Substitutions in a nanobody against the nitrite reductase small subunit

The starting design was a nanobody of 121 residues, modelled with its three binding loops (CDRs) and part of its framework against the small subunit of nitrite reductase (NAD(P)H) from Pseudomonadota. All structures and outcomes here are computed predictions, untested by experiment.

Target: MTEWVKVCSKSELPDDSGVGALVHGHQIALFYQAELDRVFAIDNHDPVMDANVICHGIIGDLKGQWVVASPLLKQHYNLETGQCLEKSELRLRVWPVRVCQDQIEVQWAGA

Starting nanobody: QVQLQESGGGLVQAGGSLRLSCAASGTLSNIFLMGWYRQAPGKEREFVAAIFRDGFTVYADSVKGRFTISRDNAKNTVYLQMNSLKPEDTAVYYCAVEKPTGRPPETDEYWGQGTQVTVSS

Computed backbone of the complex, before any changes:
Amino acid sequence: MTEWVKVCSKSELPDDSGVGALVHGHQIALFYQAELDRVFAIDNHDPVMDANVICHGIIGDLKGQWVVASPLLKQHYNLETGQCLEKSELRLRVWPVRVCQDQIEVQWAGA
Amino acid sequence: QVQLQESGGGLVQAGGSLRLSCAASGTLSNIFLMGWYRQAPGKEREFVAAIFRDGFTVYADSVKGRFTISRDNAKNTVYLQMNSLKPEDTAVYYCAVEKPTGRPPETDEYWGQGTQVTVSS
């Protein structure tokens, strides 16, 4: 069973900066990429750092992919798939996201 | 270019405390985060604690509740207060800073020389 969960207004997302959000007890990092006019939703937990720090990362285009660089640049995660570029066995969860009347919603499907 | 100088390491008995300092100099605009890593002989370097530009702090689970990171922005210095030290905390502790380049997601990383912390039983 899936649902769309309201998380914040679009005006609360700075250009190219991340915001952490809590959805059903799970921390999700949200990013607005202004060049694409697009919002991404990805797990806030970095398993390599074992910390909820992805929302503090820097997003950018790397090797033709839009990625988030975890702090101190140990890992880059693809914002569409969650795939770690450096460690093929690591993948962060990503969520569908939409903007509905200036509200950002994340599609939650559970664990 | 950023230069980092750590201090405050040493030998301490288990249960004791030490305070590490890391003074940053050079081109300090746009420092994204400052933090501490440590490396014991024969082990990989591991994350200890970091403080972000906005003051958000993050700690490795192994040090939560015992270590506290703080920053003095006027002095461009970050501190690591280490309490209730255990022999497992023995390592070389490195200060690091991360600065964005003009080409996101690229950053430059700067590391100190390291300071030895030895915790005896």
């Amino acid at each position: 069973m899936t649902e769309w969960v309201k998380v914040c207004s679009k005006s609360e997302l700075p250009d190219d900066s991340g915001v952490g959000a809590l959805v059903h007890g799970h921390q999700i990092a949200l990013f607005y990429q202004a060049e694409l006019d697009r919002v991404f939703a990805i797990d806030n937990h970095d398993p390599v750092m074992d910390a909820n720090v992805i929302c503090h990362g820097i997003i950018g285009d790397l090797k033709g992919q839009w990625v988030v660089a975890s702090p101190l640049l140990k890992q880059h995660y693809n914002l569409e798939t969650g795939q770690c570029l450096e460690k093929s066995e690591l993948r962060l969860r990503v969520w569908p996201v939409r903007v509905c009347q200036d509200q950002i919603e994340v599609q939650w499907a559970g664990a | 270019q950023v230069q980092l100088q750590e201090s405050g390491g040493g030998l301490v008995q288990a249960g004791g405390s030490l305070r590490l300092s890391c003074a940053a100099s050079g081109t300090l605009s746009n420092i994204f985060l400052m933090g501490w890593y440590r490396q014991a002989p024969g082990k990989e370097r591991e994350f200890v604690a970091a403080i972000f530009r906005d003051g958000f702090t993050v700690y490795a689970d192994s040090v939560k509740g015992r270590f506290t990171i703080s920053r003095d922005n006027a002095k461009n210095t970050v501190y690591l207060q280490m309490n209730s030290l255990k022999p497992e905390d023995t390592a070389v502790y490195y200060c690091a800073v991360e600065k964005p380049t003009g080409r996101p997601p690229e950053t430059d990383e700067y590391w100190g020389q390291g300071t030895q912390v030895t915790v005896s039983s």

Numbering runs sequentially along each chain and follows no antibody scheme. In CDR1, F32 lay against target I58, and L33 against target P71 and L72. In CDR2, F52 met target V53, H56 and P71, while F56 and V58 touched target H56 and V53, respectively. CDR3 set P100 against target I58 and P105 across target strand residues I58, G60 and V67. Framework F47 rested on target M49, and framework D61 sat near the similarly charged target D50. Each mutant was made from the baseline, the best design so far, and compared with it.

The first mutant, L33Q+P105V, probably lowered affinity, according to the model. It put a polar amide where leucine had met target P71 and L72, and a branched side chain where proline had lain on the strands. No reliable pose emerged, so neither substitution could be singled out. The starting design remained the baseline.

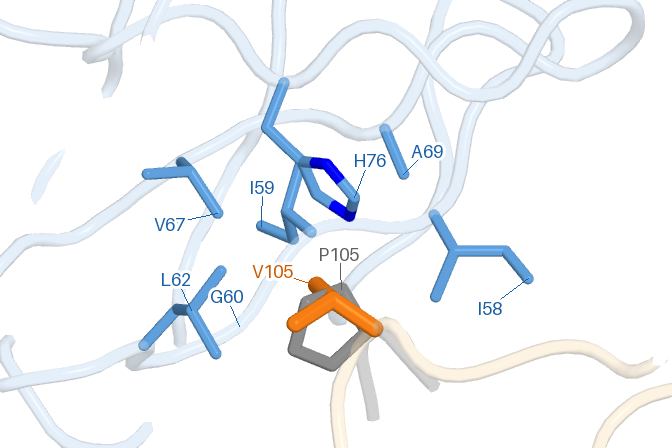
P105V near target I58, G60 and V67, with the old side chain in gray, the new in orange and target residues in blue. In every panel, a dashed line is a polar contact in that particular model; the text counts only contacts that most of the models share.

The computed verdict on P105G+E109D was greatly reduced binding, with no dependable pose. Binder E109 had only grazed target L72, whereas P105 had covered target I58, G60 and V67. Glycine lacks both the packing surface and the backbone restraint of proline, making it the likelier cause, though the pair did not isolate it.

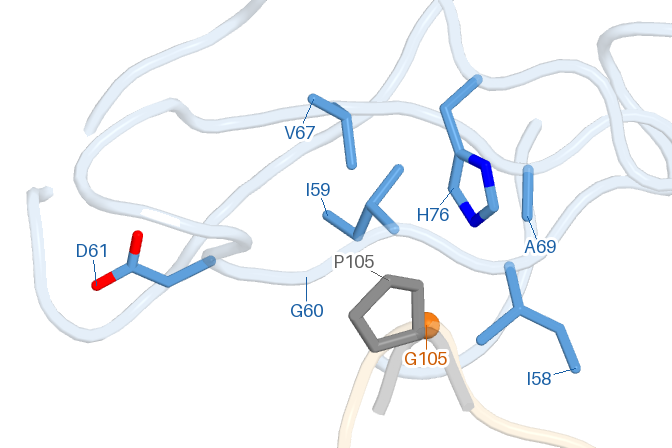
P105G beside target I58, G60 and V67.

For the E98D mutant, predicted affinity held steady. Glutamate had hardly reached target P71 and L72, while the shorter aspartate formed a salt bridge with target K74. Binder P105 gained contact with target H76, but binder F52 left target V53. These changes may have offset each other, and the substitution was not kept.

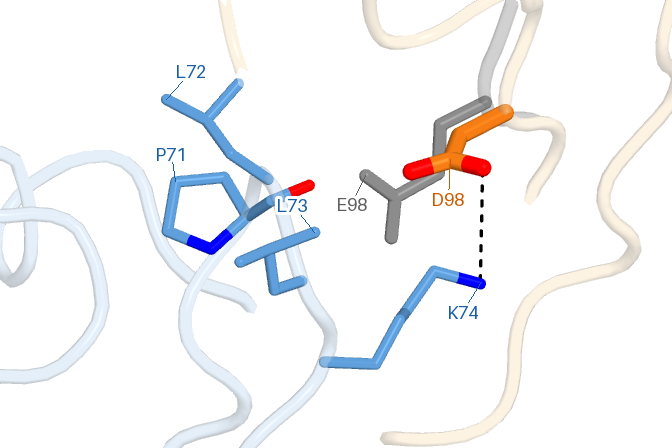
E98D with target P71, L72 and K74.

For this binder, F52Y+D54L was predicted to hinder binding. Tyrosine added a hydroxyl to the ring lying among target V53, H56 and P71, and leucine replaced an aspartate that only brushed target H56. Burying an unpaired hydroxyl can be costly, but without a trustworthy pose that explanation remained a guess.

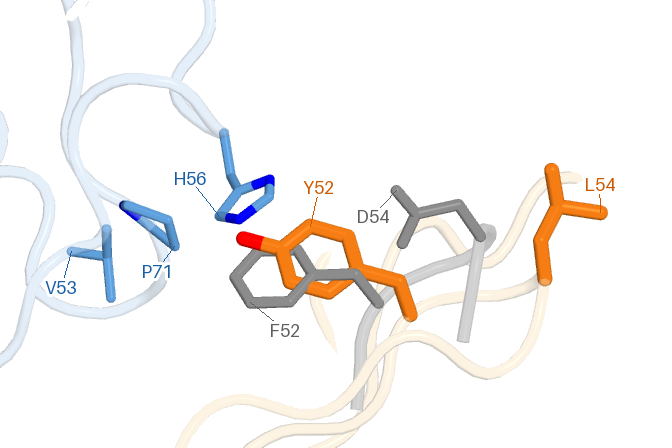
F52Y+D54L near target V53, H56 and P71.

Next came G102P, with a predicted outcome of essentially unchanged affinity. Neither residue made lasting contact with the target from this CDR3 position. Proline can stiffen a loop, but no benefit showed here, and the baseline stayed as it was.

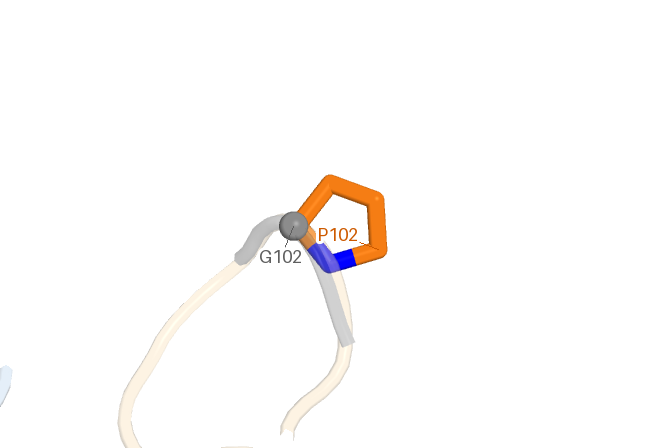
G102P, with no target residue close enough to draw.

Per the model, L33F probably boosted affinity. Phenylalanine touched the same target residues as leucine, P71 and L72. Its broader ring may have covered this nonpolar loop more fully, and aromatic faces generally pair well with proline. This mutant became the baseline.

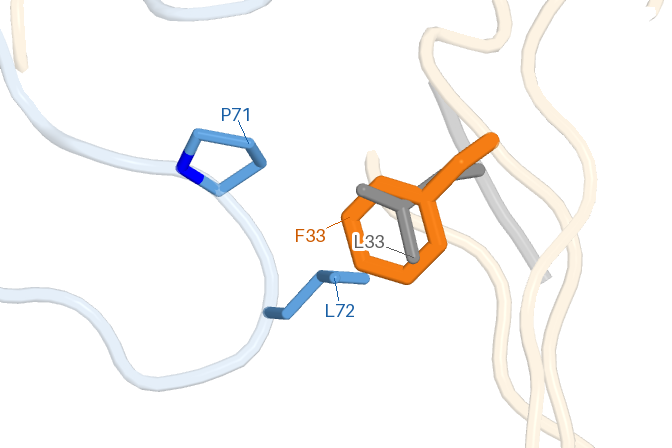
L33F against target P71 and L72.

The verdict on E98D+G102P was improved predicted binding. With F33 present, binder E98 already formed a salt bridge to target K74, which aspartate preserved, while P102 stayed clear of the target. Elsewhere, binder R53 gained a salt bridge to target D16, and binder P105 reached target H76. Each substitution had been neutral alone in the starting design, so the gain may have depended on their pairing or on F33. Both were carried forward.

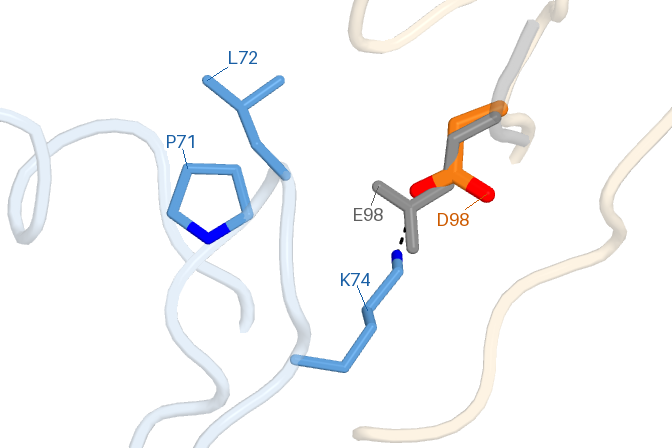
E98D beside target P71, L72 and K74.

For the F52L+P104V mutant, modelled affinity declined sharply, and no convincing pose was found. Binder F52 had spanned target H56, P71 and L72, while binder P104 merely skirted target I58 through D61. Lost aromatic packing, a looser CDR3 or both could have been responsible.

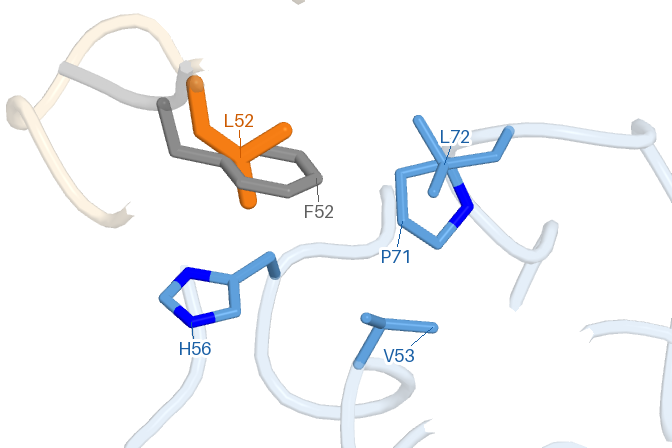
F52L among target V53, H56, P71 and L72.

In this nanobody, F32L+F52L hindered predicted binding. Binder L32 still met target I58, but L52 kept only target H56, giving up P71 and L72. Also lost were the bridge from binder R53 to target D16, a hydrogen bond from binder D54 to target H56, and the contact of binder P105 with target V67. Leucine seemed too small to span the site at position 52, although F32L may have contributed.

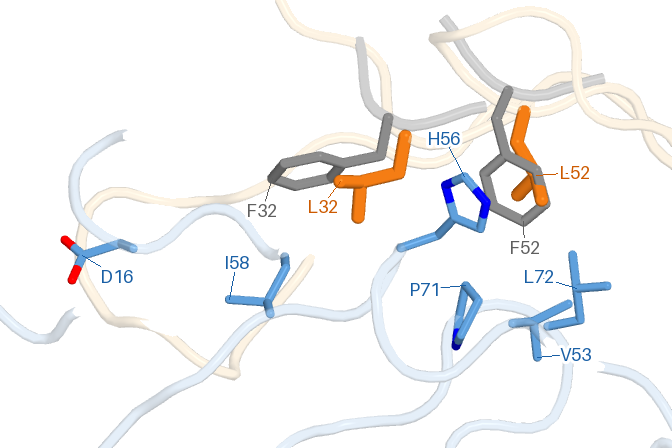
F32L+F52L with target H56, I58, P71 and L72.

For R53L+D54N, the prediction was a large loss of affinity. Leucine gave up the salt bridge to target D16, and asparagine only brushed target H56, to which aspartate had hydrogen bonded. Binder A50, F52 and V58 all lost their packing against target L72, with V58 meeting target V53 instead. The charged pair may have helped seat the rest of CDR2.

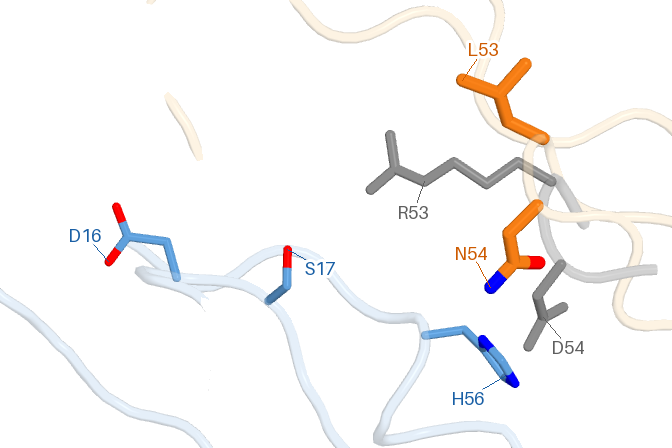
R53L+D54N near target D16, S17 and H56.

The model indicated that R53Y+P105N probably lowered affinity a great deal. Tyrosine removed the charge that had paired with target D16, and asparagine placed a polar group where proline had covered target I58, G60, V67 and H76. Either could have mattered, and the pose was too uncertain to tell.

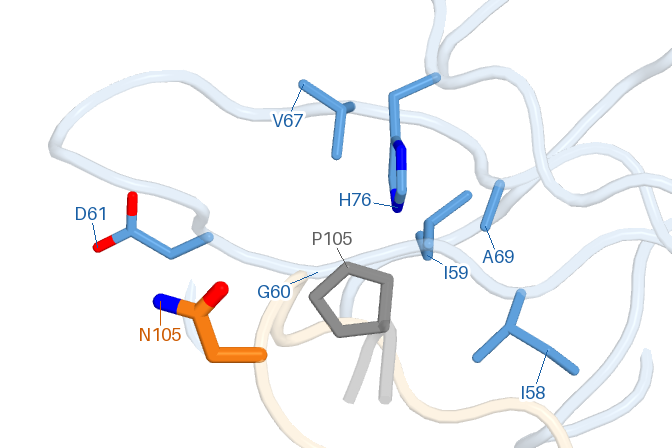
P105N laid onto the baseline's pose, beside target I58, G60, V67 and H76.

The computed verdict on F56S+V58L was reduced binding. Serine traded ring packing against target H56 for a hydrogen bond. Valine had rested on target L72, but the longer leucine only skimmed target M49, A51, V53 and L72. Binder Y37 lost its hydrogen bond to the target L72 backbone, and binder F47 and A50 parted from target M49 and L72, respectively. The new bond apparently could not repay these losses.

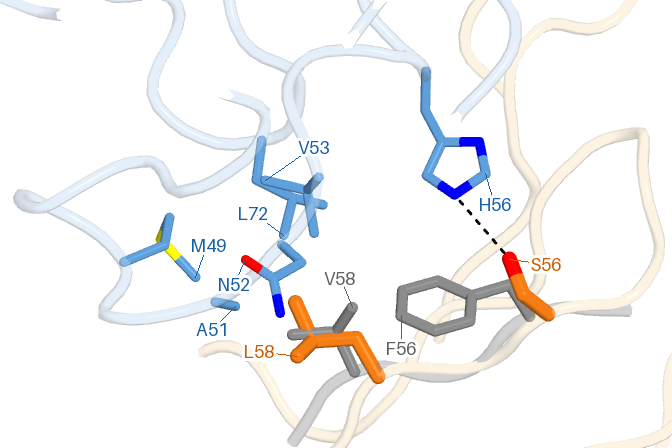
F56S+V58L with target M49, A51, V53, H56 and L72.

For the D98E+P105T mutant, expected affinity fell steeply, leaving no credible pose. The first substitution restored a glutamate that had earlier been able to bridge to target K74. Suspicion therefore fell more on threonine, which brought a hydroxyl to the position facing the largely nonpolar strands, but it was not tested alone.

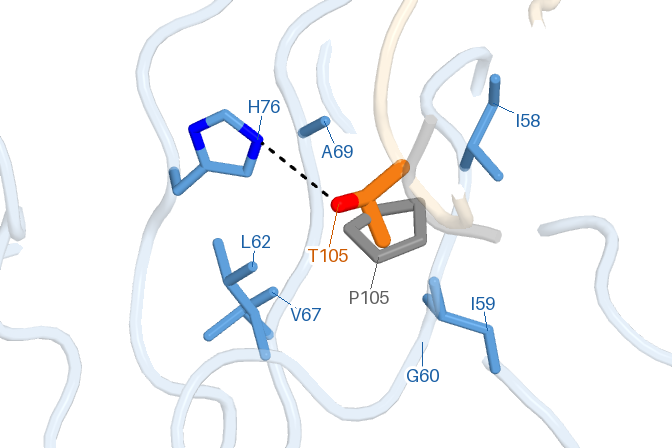
P105T near target I58, G60, V67 and H76.

For this binder, P105L alone was predicted to hinder binding. Leucine kept target I58, G60 and V67 and exchanged H76 for I59 and L62. However, hydrogen bonds from binder D54 to target H56 and from binder T107 to target K74 disappeared. Touching more residues was not enough, suggesting that proline's compact shape or backbone restraint mattered beyond its nonpolar character.

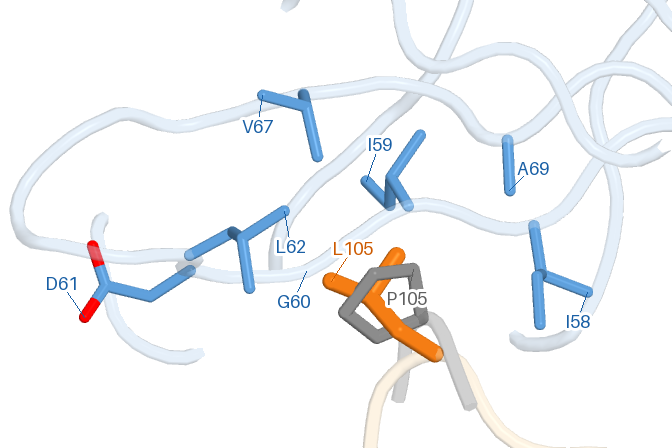
P105L against target I58, I59, G60, L62 and V67.

The next mutant was F52I+P105L, and its predicted outcome was a large loss of affinity. The pose shifted. Binder I52 held target H56 but not P71 or L72, while L105 met target I58, G60 and H76, with a backbone hydrogen bond to the last. Binder R53 swapped target D16 for the backbone of target H56 and G57, and binder V58 gained target V53. Binder F33 left target P71 and binder A50 left target L72, so the new contacts seemingly failed to offset a weaker grip on that loop.

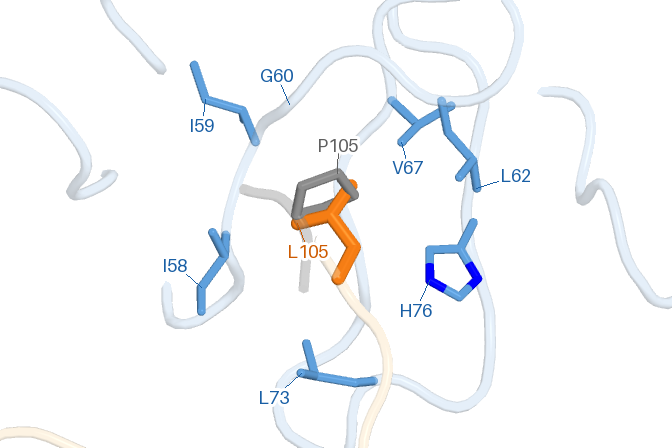
P105L beside target I58, G60 and H76.

Per the model, F32I+E109R probably raised affinity. Isoleucine preserved the contact with target I58. Glutamate had scarcely touched target K74, whereas arginine hydrogen bonded to the backbone of target P71 and L72, despite the nearby positive charge of K74. Binder F52 regained target V53, and binder T107 added a backbone hydrogen bond to target K74. The links from binder R53, D54 and P105 to target D16, H56 and H76, respectively, were lost. Arginine's long reach and hydrogen bond donors plausibly helped, though its effect was not separated from that of F32I. Both entered the baseline.

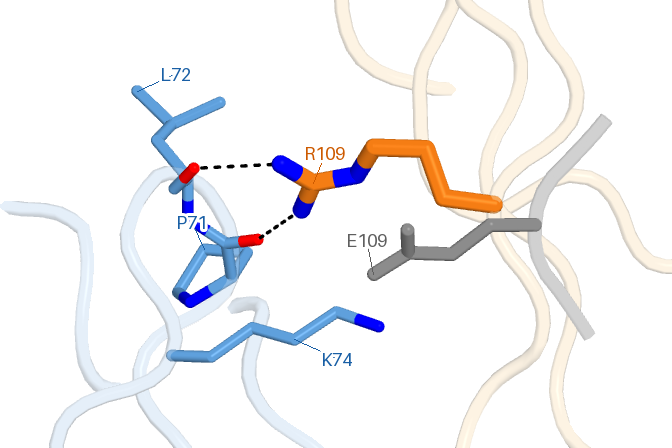
E109R with target P71, L72 and K74.

The verdict on F33W was about unchanged binding in the model. Tryptophan kept the packing against target P71 and L72 and added a hydrogen bond to the P71 backbone, while binder D54 recovered its bond to target H56. The contacts did not explain why these additions brought no gain, and F33 was retained.

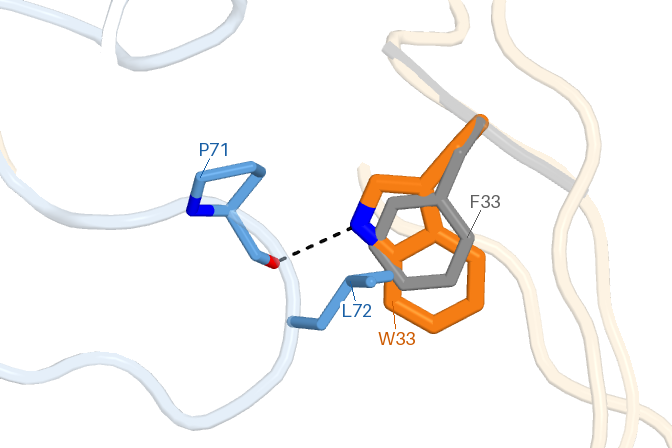
F33W against target P71 and L72.

The best design overall carried F32I+L33F+E98D+G102P+E109R. It was predicted to bind far better than the starting nanobody, with a confidently modelled interface.

Final nanobody: QVQLQESGGGLVQAGGSLRLSCAASGTLSNIIFMGWYRQAPGKEREFVAAIFRDGFTVYADSVKGRFTISRDNAKNTVYLQMNSLKPEDTAVYYCAVDKPTPRPPETDRYWGQGTQVTVSS

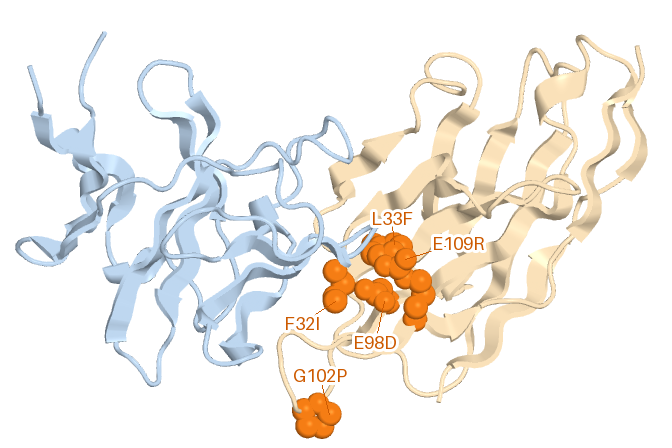
The final complex, with the target in pale blue, the binder in pale orange and the side chains changed from the start as orange spheres.

The predictions favored a binder that grips the target loop at P71 and L72 while covering the strands around target I58. That meant an aromatic residue at binder position 33, phenylalanine at 52 reaching across to target H56, and proline at 105 on the strands. Nonpolar binder residues I32, F47, F56 and V58 completed the packing. Around them, the favored design paired binder D98 and T107 with target K74 and offered hydrogen bonds from binder Y37 and R109 to the loop's backbone, although D98 helped only alongside P102, and R109 was tried only with I32.

The predictions argued most clearly against replacing binder P105, since every mutant that did so fared worse. So did every mutant replacing binder F52, always with a second substitution, as did R53L+D54N and F56S+V58L. Extra contacts alone did not ensure better predicted binding, and the gains came where packing on both the loop and the strands was preserved.